User: The target is a bacterial ester cyclase, with this sequence: MNNSDIVRASIDAIWCRGELDRIPEFYTEDFVSHQPATPGFHWPPGHEGVREVVARMRTTFPDYHESPKFVISEGDLVAVHQLNTGTNTGDGPFPPTGKRFEAIDAMVCKMRDGKIAEQWGLLDLYAIVVQLGVREPVPGLIN
The starting minibinder is: KKMTIKDFMEYMKQLKKFQDQVGYPGPDKKEVKELIEFFKKFIKEYPDMKEQAEVTLKKIEKLLKAMN

Here is the predicted structure of the unmutated complex.
Amino acid sequence: MNNSDIVRASIDAIWCRGELDRIPEFYTEDFVSHQPATPGFHWPPGHEGVREVVARMRTTFPDYHESPKFVISEGDLVAVHQLNTGTNTGDGPFPPTGKRFEAIDAMVCKMRDGKIAEQWGLLDLYAIVVQLGVREPVPGLIN
Amino acid sequence: KKMTIKDFMEYMKQLKKFQDQVGYPGPDKKEVKELIEFFKKFIKEYPDMKEQAEVTLKKIEKLLKAMN
Repeated sequence: MNNSDIVRASIDAIWCRGELDRIPEFYTEDFVSHQPATPGFHWPPGHEGVREVVARMRTTFPDYHESPKFVISEGDLVAVHQLNTGTNTGDGPFPPTGKRFEAIDAMVCKMRDGKIAEQWGLLDLYAIVVQLGVREPVPGLIN
Repeated sequence: KKMTIKDFMEYMKQLKKFQDQVGYPGPDKKEVKELIEFFKKFIKEYPDMKEQAEVTLKKIEKLLKAMN
């Protein structure tokens, strides 16, 4: 499988289906995720970090889904622009709202030996919290 | 035109700049106008991402209109 196929397969198996026992197939043991500083959003290192974040997302949003819309690869890098969706029927940083979200997620993954070793992600948290009704929209910027 | 990873990383930087407009100290009209020009040029240069990038462009345009 090429690097784009590996990344697409990891999104499907781990994030969309929650097959957490397969994390070692897709991620290096020393995996690191980088994201903009966001209060209350934390990625522990390694496989345990992936397991914890996926489990939290799928607890808050039991129907959590990621849909890759644009994927390119170049050398050991894979870039993904995707649409993430979920319905807030589970527990999370706030009581369940019952509301659905759709948000852009953009990322670059660095591959090593056919596995994801690093990623730089940019999830649109503003879109999520506004759509869930946890935050008022900025005037003129309605989702 | 075929997008490179370098071009995608620049796209992500512009997405982050837009997402930062909803934070402190709030929107900057000059930066919002620069974001609009970037996304318009990006869509012309990379039509394979037009559908995805237009979603953000429309949001940026609404933000600028609300700032007037």

Model: The structures here are models, and every effect on binding is an estimate that no experiment has tested.

User: Is K16I predicted to weaken or strengthen the binder's association with the target?

Model: Weaken it, so the starting sequence remains the working design. Binder Lys16, in helix 1, lies against the target's Pro36 and Leu122, as does isoleucine. Elsewhere, binder Phe18 leaves target Leu141, and binder Val22 loses a backbone hydrogen bond to target Arg135. The branched side chain may unsettle the end of the helix.

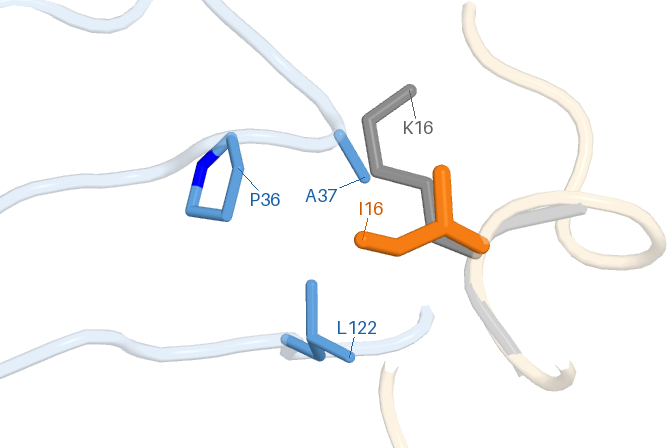
K16I beside target Pro36, Ala37 and Leu122, with the old side chain gray, the new one orange and target residues blue. These views use one predicted model apiece and draw its polar contacts as dashes; the description keeps to bonds found in a majority of the models.

User: Tell me plainly whether L63V is expected to help or harm binding.

Model: Harm it. Binder Leu63, in helix 3, only grazes the target's Pro139 and Gly140, while valine rests against target Leu141. That contact doesn't explain the loss, though valine generally suits a helix less well than leucine.

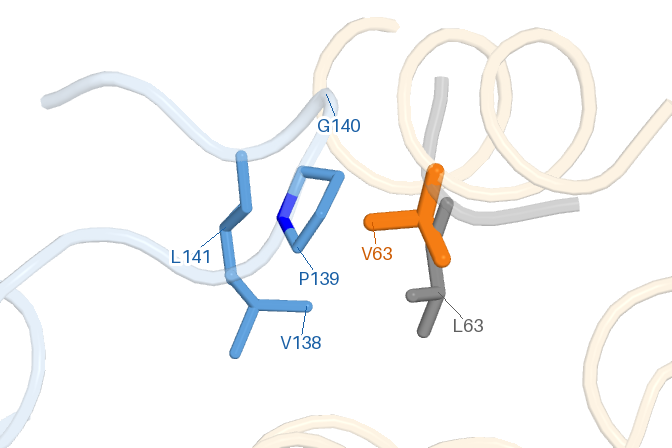
L63V near target Val138, Pro139, Gly140 and Leu141.

User: Does I5V+L15F+Q19L sacrifice predicted binding strength?

Model: Yes, a great deal, and the binder has no reliable placement on the target. All three positions are in helix 1. In the working design, Ile5 nestles among the target's Ile72, Glu74, Leu77 and Ala79, Leu15 skims target Ala106 and Leu122, and Gln19 meets target Leu122 and Asp124. No single change can be blamed.

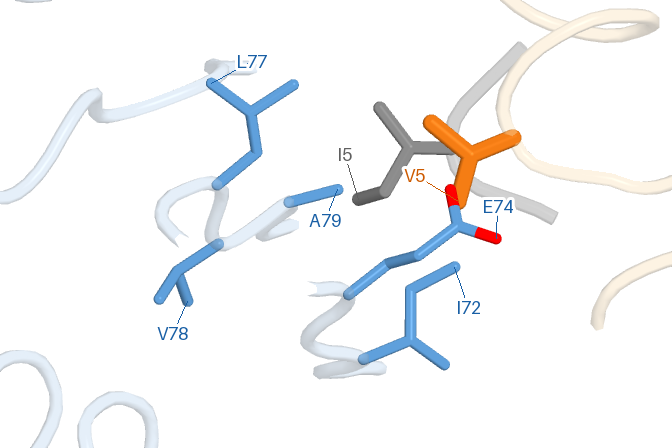
I5V, laid onto the earlier design's pose, with target Ile72, Glu74, Leu77, Val78 and Ala79.

User: Is the M49L variant modeled to bind more tightly than the working design?

Model: No, far less tightly. Binder Met49, in helix 3, spans the target's Phe70 and His81, whereas leucine reaches only Phe70. Methionine's long, flexible chain probably fits between these rings better than a branched one.

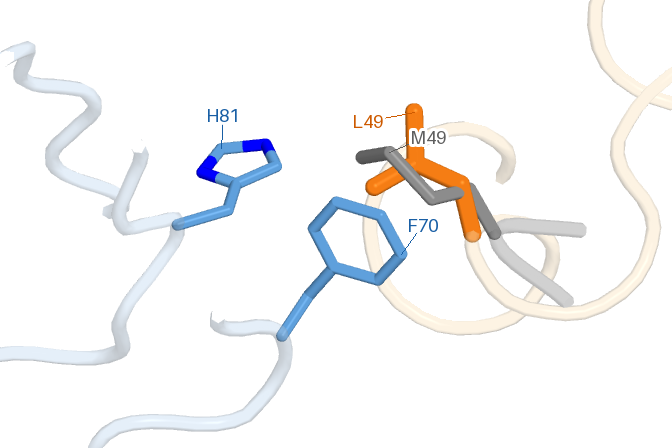
M49L with target Phe70 and His81.

User: Does M3Y+M12Y+F18L weaken or strengthen the predicted association?

Model: It weakens it greatly, leaving the binding position uncertain. Before the changes, the binder's loop residue Met3 covers target Phe70 and Ile72. In helix 1, Met12 lies on target Ala106 and Met107, and Phe18 on target Leu141. Rigid tyrosines may not fit where methionines bend, but neither is tested alone.

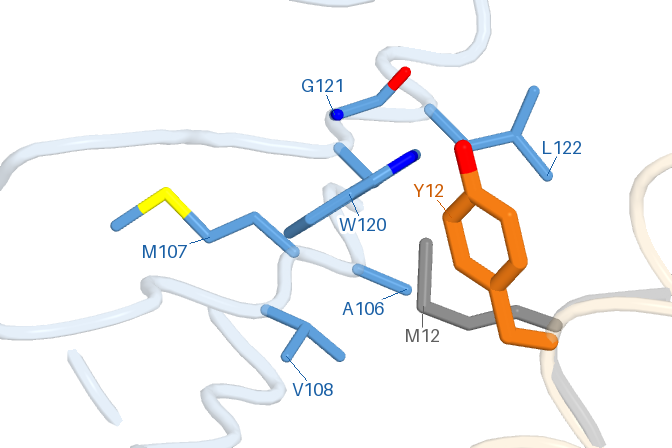
M12Y among target Ala106, Met107, Val108, Trp120 and Leu122.

User: Should Y11V+L15F+K62L help or harm binding, going by the models?

Model: Harm it badly, and no dependable arrangement of the complex emerges. Binder Tyr11, in helix 1, leans on target His81 and hydrogen-bonds to it, which valine's side chain cannot do. That is a plausible cost, but it comes with a bulkier residue at binder position 15 and the replacement of binder Lys62, which brushes target Gly140.

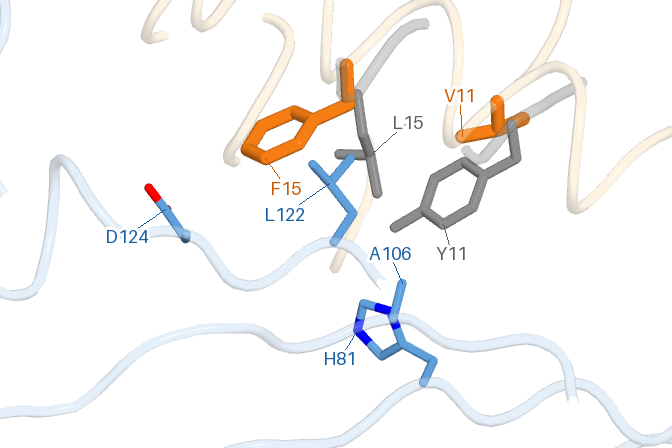
L15F and Y11V near target His81, Ala106, Leu122 and Asp124.

User: Is F8M+F18L+M49V expected to sacrifice binding strength?

Model: Yes, heavily. Binder Phe8, in helix 1, sits on a sheet surface formed by target Phe70, Ala79, Val80, His81 and Val108, and methionine misses Val108. Binder Val49 falls short of His81, and binder Tyr11 loses its hydrogen bond there. Binder Leu18 trades target Leu141 for contact and a backbone hydrogen bond with Ile142, which apparently cannot offset the thinner coverage of the sheet.

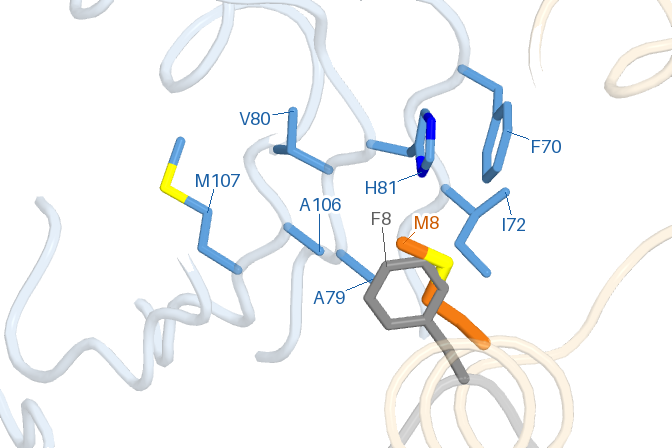
F8M with target Phe70, Ala79, Val80, His81 and Ala106.

User: Does the M49I variant bind more tightly than the working design in the predictions?

Model: No, less tightly. Isoleucine keeps methionine's contacts with target Phe70 and His81, which may be why it costs less than leucine. Binder Leu15 and Val55 even gain target Ile104, while binder Phe8 leaves target Val80. Shape seems to matter here, beyond simply reaching both rings.

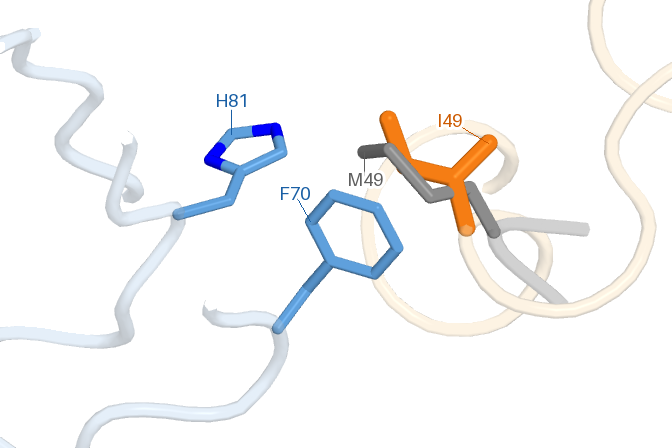
M49I with target Phe70 and His81.

User: Would F42V weaken or strengthen the modeled association?

Model: Weaken it. Binder position 42, in helix 2, has no lasting contact with the target as either residue, though binder Met3 slips off target Ile72 amid other small shifts. Losing a large ring may loosen the binder's own core.

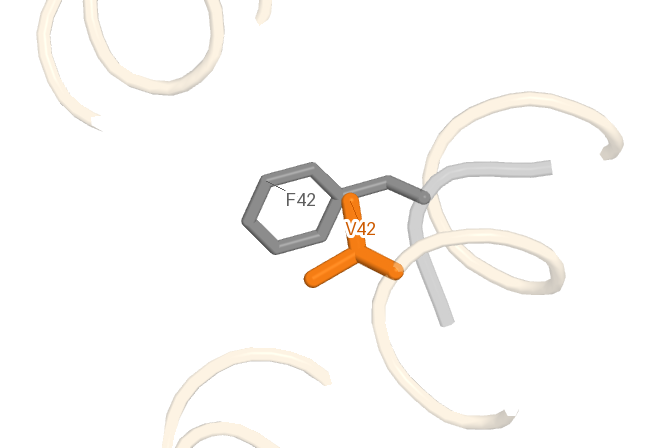
F42V, with no target residue close enough to draw.

User: In plain terms, is E37K predicted to help or harm binding?

Model: Help, and this becomes the working design. Neither glutamate nor lysine at this helix 2 position engages the target, although binder Val22 gains contact with target Leu141. The charge reversal may act indirectly, but the contacts don't show how.

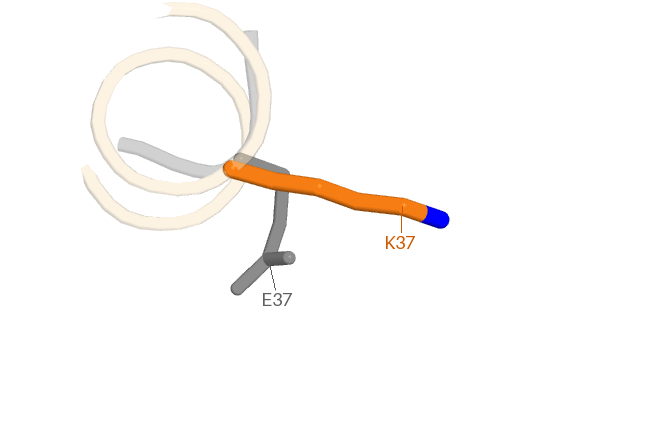
E37K, with no target residue within drawing distance.

User: Does I5N+M12D+M49I sacrifice computed binding strength?

Model: Yes, severely, and the models find no convincing way to seat the binder. Asparagine replaces binder Ile5 in the largely nonpolar patch around target Ile72 and Leu77, and aspartate replaces binder Met12 over target Ala106 and Met107. Burying polar groups is generally costly, but M49I is also unfavorable by itself, so the blame can't be divided.

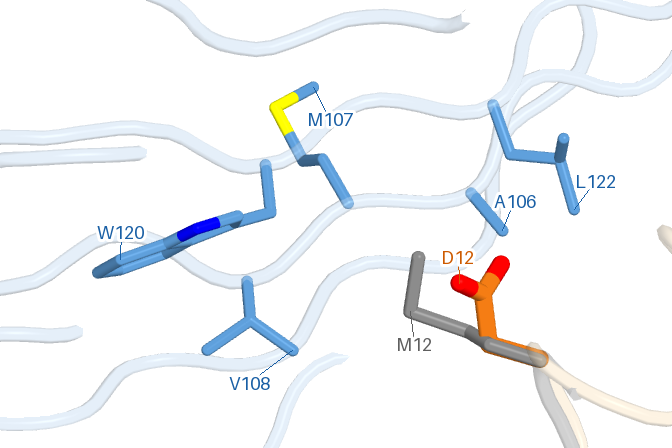
M12D, laid onto the earlier design's pose, with target Ala106, Met107, Val108 and Leu122.

User: Is the T4R variant expected to bind more tightly than the working design?

Model: No, about as tightly, so it isn't kept. Binder Thr4, in the loop before helix 1, hardly reaches target Ile72 and Glu74. Arginine lies along Glu74 and forms a salt bridge with it. Such pairs compete with water, which may explain the lack of benefit.

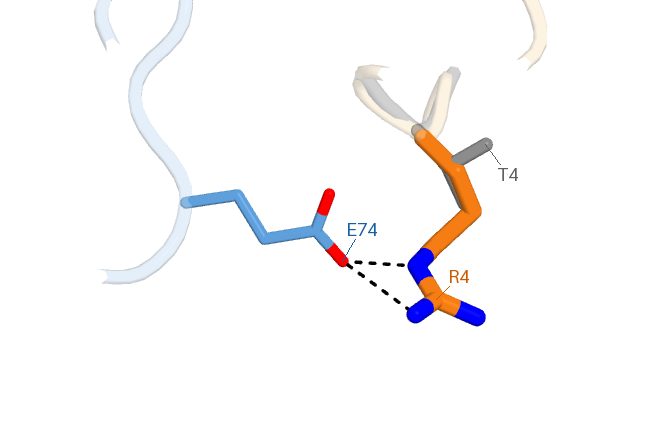
T4R beside target Glu74.

User: Is P25G predicted to weaken or strengthen the association?

Model: Strengthen it, and it joins E37K in the working design. Binder position 25, in the loop after helix 1, stays clear of the target either way, but nearby binder Gly23 gains a backbone hydrogen bond to target Arg135. Replacing rigid proline may let the loop settle more comfortably.

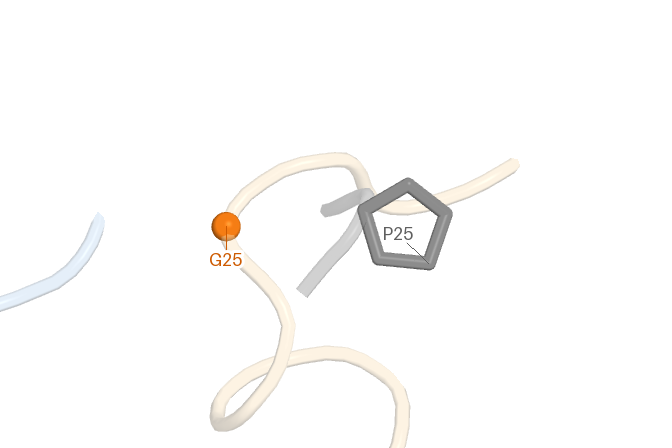
P25G, with the old binder laid onto the new pose and no target residue near enough to draw.

User: Tell me whether F8Y+M9I+D48L helps or harms predicted binding.

Model: It harms it greatly. Binder Tyr8 adds hydrogen bonds to target His81 and the backbone of target Val80, but loses phenylalanine's contact with Val108, and binder Tyr11's bond to His81 disappears. Binder position 9 remains marginal at Val108, while binder Leu48 meets target Phe70 more fully than aspartate does. The new hydroxyl may compete with Tyr11, though this design can't isolate that.

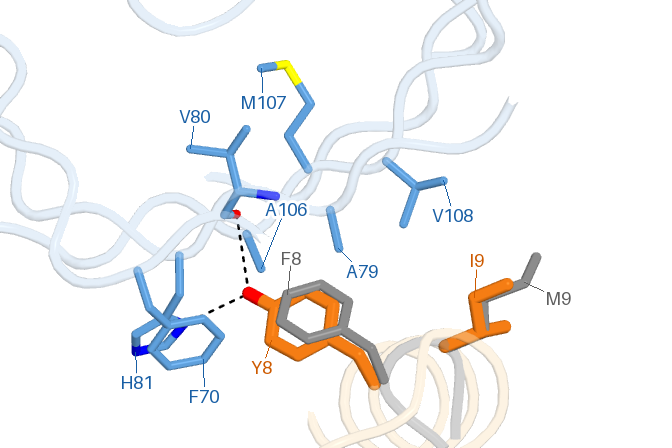
F8Y and M9I near target Phe70, Val80, His81 and Val108.

User: Would D48E+M49Y+V55E sacrifice binding strength in the models?

Model: Yes, a lot. In helix 3, binder Glu48 reaches target Phe70, and binder Glu55 grazes target Ile104 as valine does. Binder Tyr49 keeps Phe70 and His81 and adds a hydrogen bond to the latter. However, binder Tyr11 loses its own bond to His81, and binder Phe8 leaves Phe70 and Val80, suggesting that the changes together crowd out helix 1.

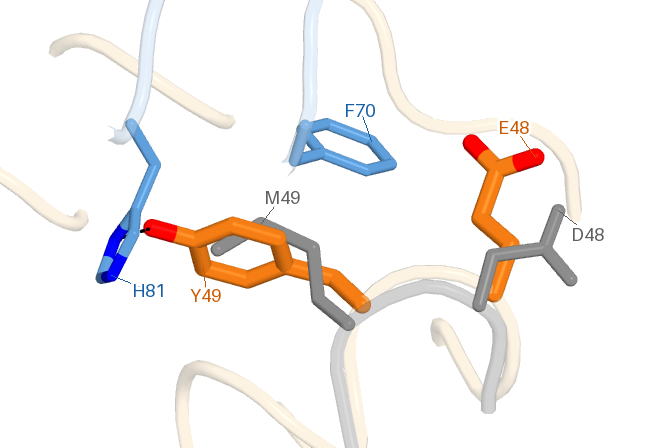
M49Y and D48E with target Phe70 and His81.

User: Is the A66S variant predicted to bind more tightly than the working design?

Model: No, about equally, and alanine stays. Binder Ala66, near the end of helix 3, touches target Gly140, whereas serine hydrogen-bonds to the backbone of target Pro139. It looks like an even trade at the edge of the interface.

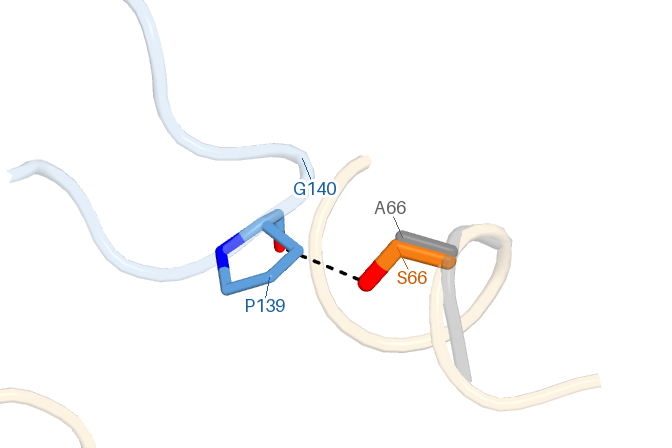
A66S beside target Pro139 and Gly140.

User: Does I5F weaken or strengthen the computed association?

Model: It weakens it sharply. Phenylalanine keeps binder Ile5's neighbors and also reaches target Val78 and Val108. Yet the backbone hydrogen bond to target Glu74 is gone, and binder Phe8 leaves target Ala106. The ring may be too bulky to let the start of helix 1 sit properly.

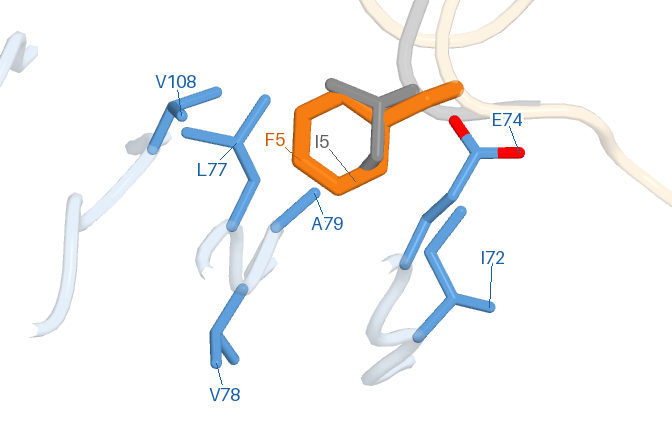
I5F among target Ile72, Glu74, Leu77, Val78, Ala79 and Val108.

User: Put plainly, is D48M expected to help or harm binding?

Model: Harm it. Methionine rests on target Phe70, which binder Asp48 only skims, while binder Phe8 loses target Val80. These contacts offer no clear cause. Aspartate might help stabilize the start of helix 3, as it often does at the beginning of a helix.

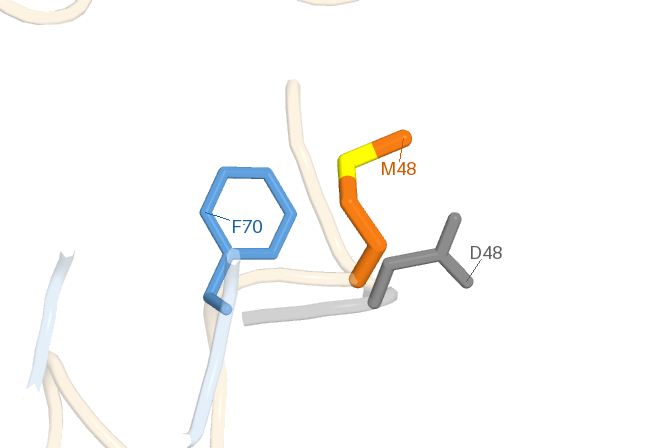
D48M beside target Phe70.

User: Does G23P+Y46F+Q52M sacrifice predicted binding strength?

Model: No, strength improves, and all three changes are kept. Binder Gln52, in helix 3, meets target Lys69 and His81, and methionine extends that to Gln82 and Ile104. Binder Leu15 and Val55 also settle against Ile104. In the binder's loops, Pro23 exchanges glycine's hydrogen bond to target Arg135 for contact with target Tyr126, and position 46 remains off the interface. Broader nonpolar contact could explain the gain, but no one change can claim it. Binder Phe8 loses target Val80 here too, so that contact seems dispensable.

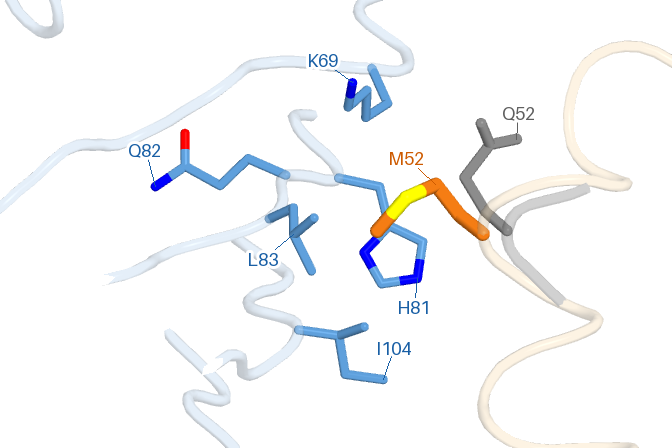
Q52M with target Lys69, His81, Gln82, Leu83 and Ile104.

User: Which design comes out best overall?

Model: The one carrying G23P+P25G+E37K+Y46F+Q52M. It has a confidently modeled interface and is predicted to bind far better than the start. Its sequence is: KKMTIKDFMEYMKQLKKFQDQVPYGGPDKKEVKELIKFFKKFIKEFPDMKEMAEVTLKKIEKLLKAMN

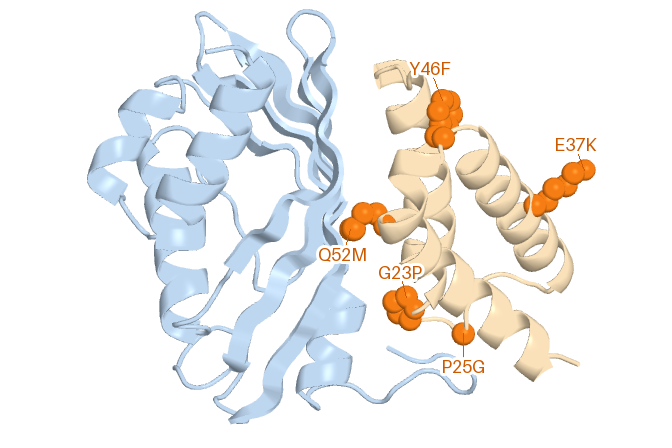
The final complex, with the target pale blue, the binder pale orange and side chains that differ from the start as orange spheres.

User: What does this target want from a binder?

Model: The predictions favor closely fitted, mostly nonpolar side chains across the target's sheet. From binder helix 1, that means a medium-sized Ile5 near target Ile72 and Leu77, an aromatic Phe8 over Phe70 and Ala79, Met12 over Ala106, and Tyr11 hydrogen-bonded to His81. The evidence for the last three comes from combined changes. From helix 3, they favor flexible Met49 across target Phe70 and His81, and the best design adds Met52 reaching Ile104.

Around that core, binder Lys16 and Gln19 meet target Leu122, binder Val22 and Pro23 cover target Tyr126, binder Leu63 meets target Leu141, and binder Lys59 forms a salt bridge with target Asp124. Away from the interface, the predictions favor the binder's Gly25, Lys37 and Phe42.

They disfavor a ring at binder position 5, branched side chains at 49, isoleucine at 16, methionine at 48 and valine at 63. Combinations that break Tyr11's bond to His81 or put polar groups at 5 and 12 fare badly, and an extra salt bridge or hydrogen bond at the rim brings no clear predicted gain.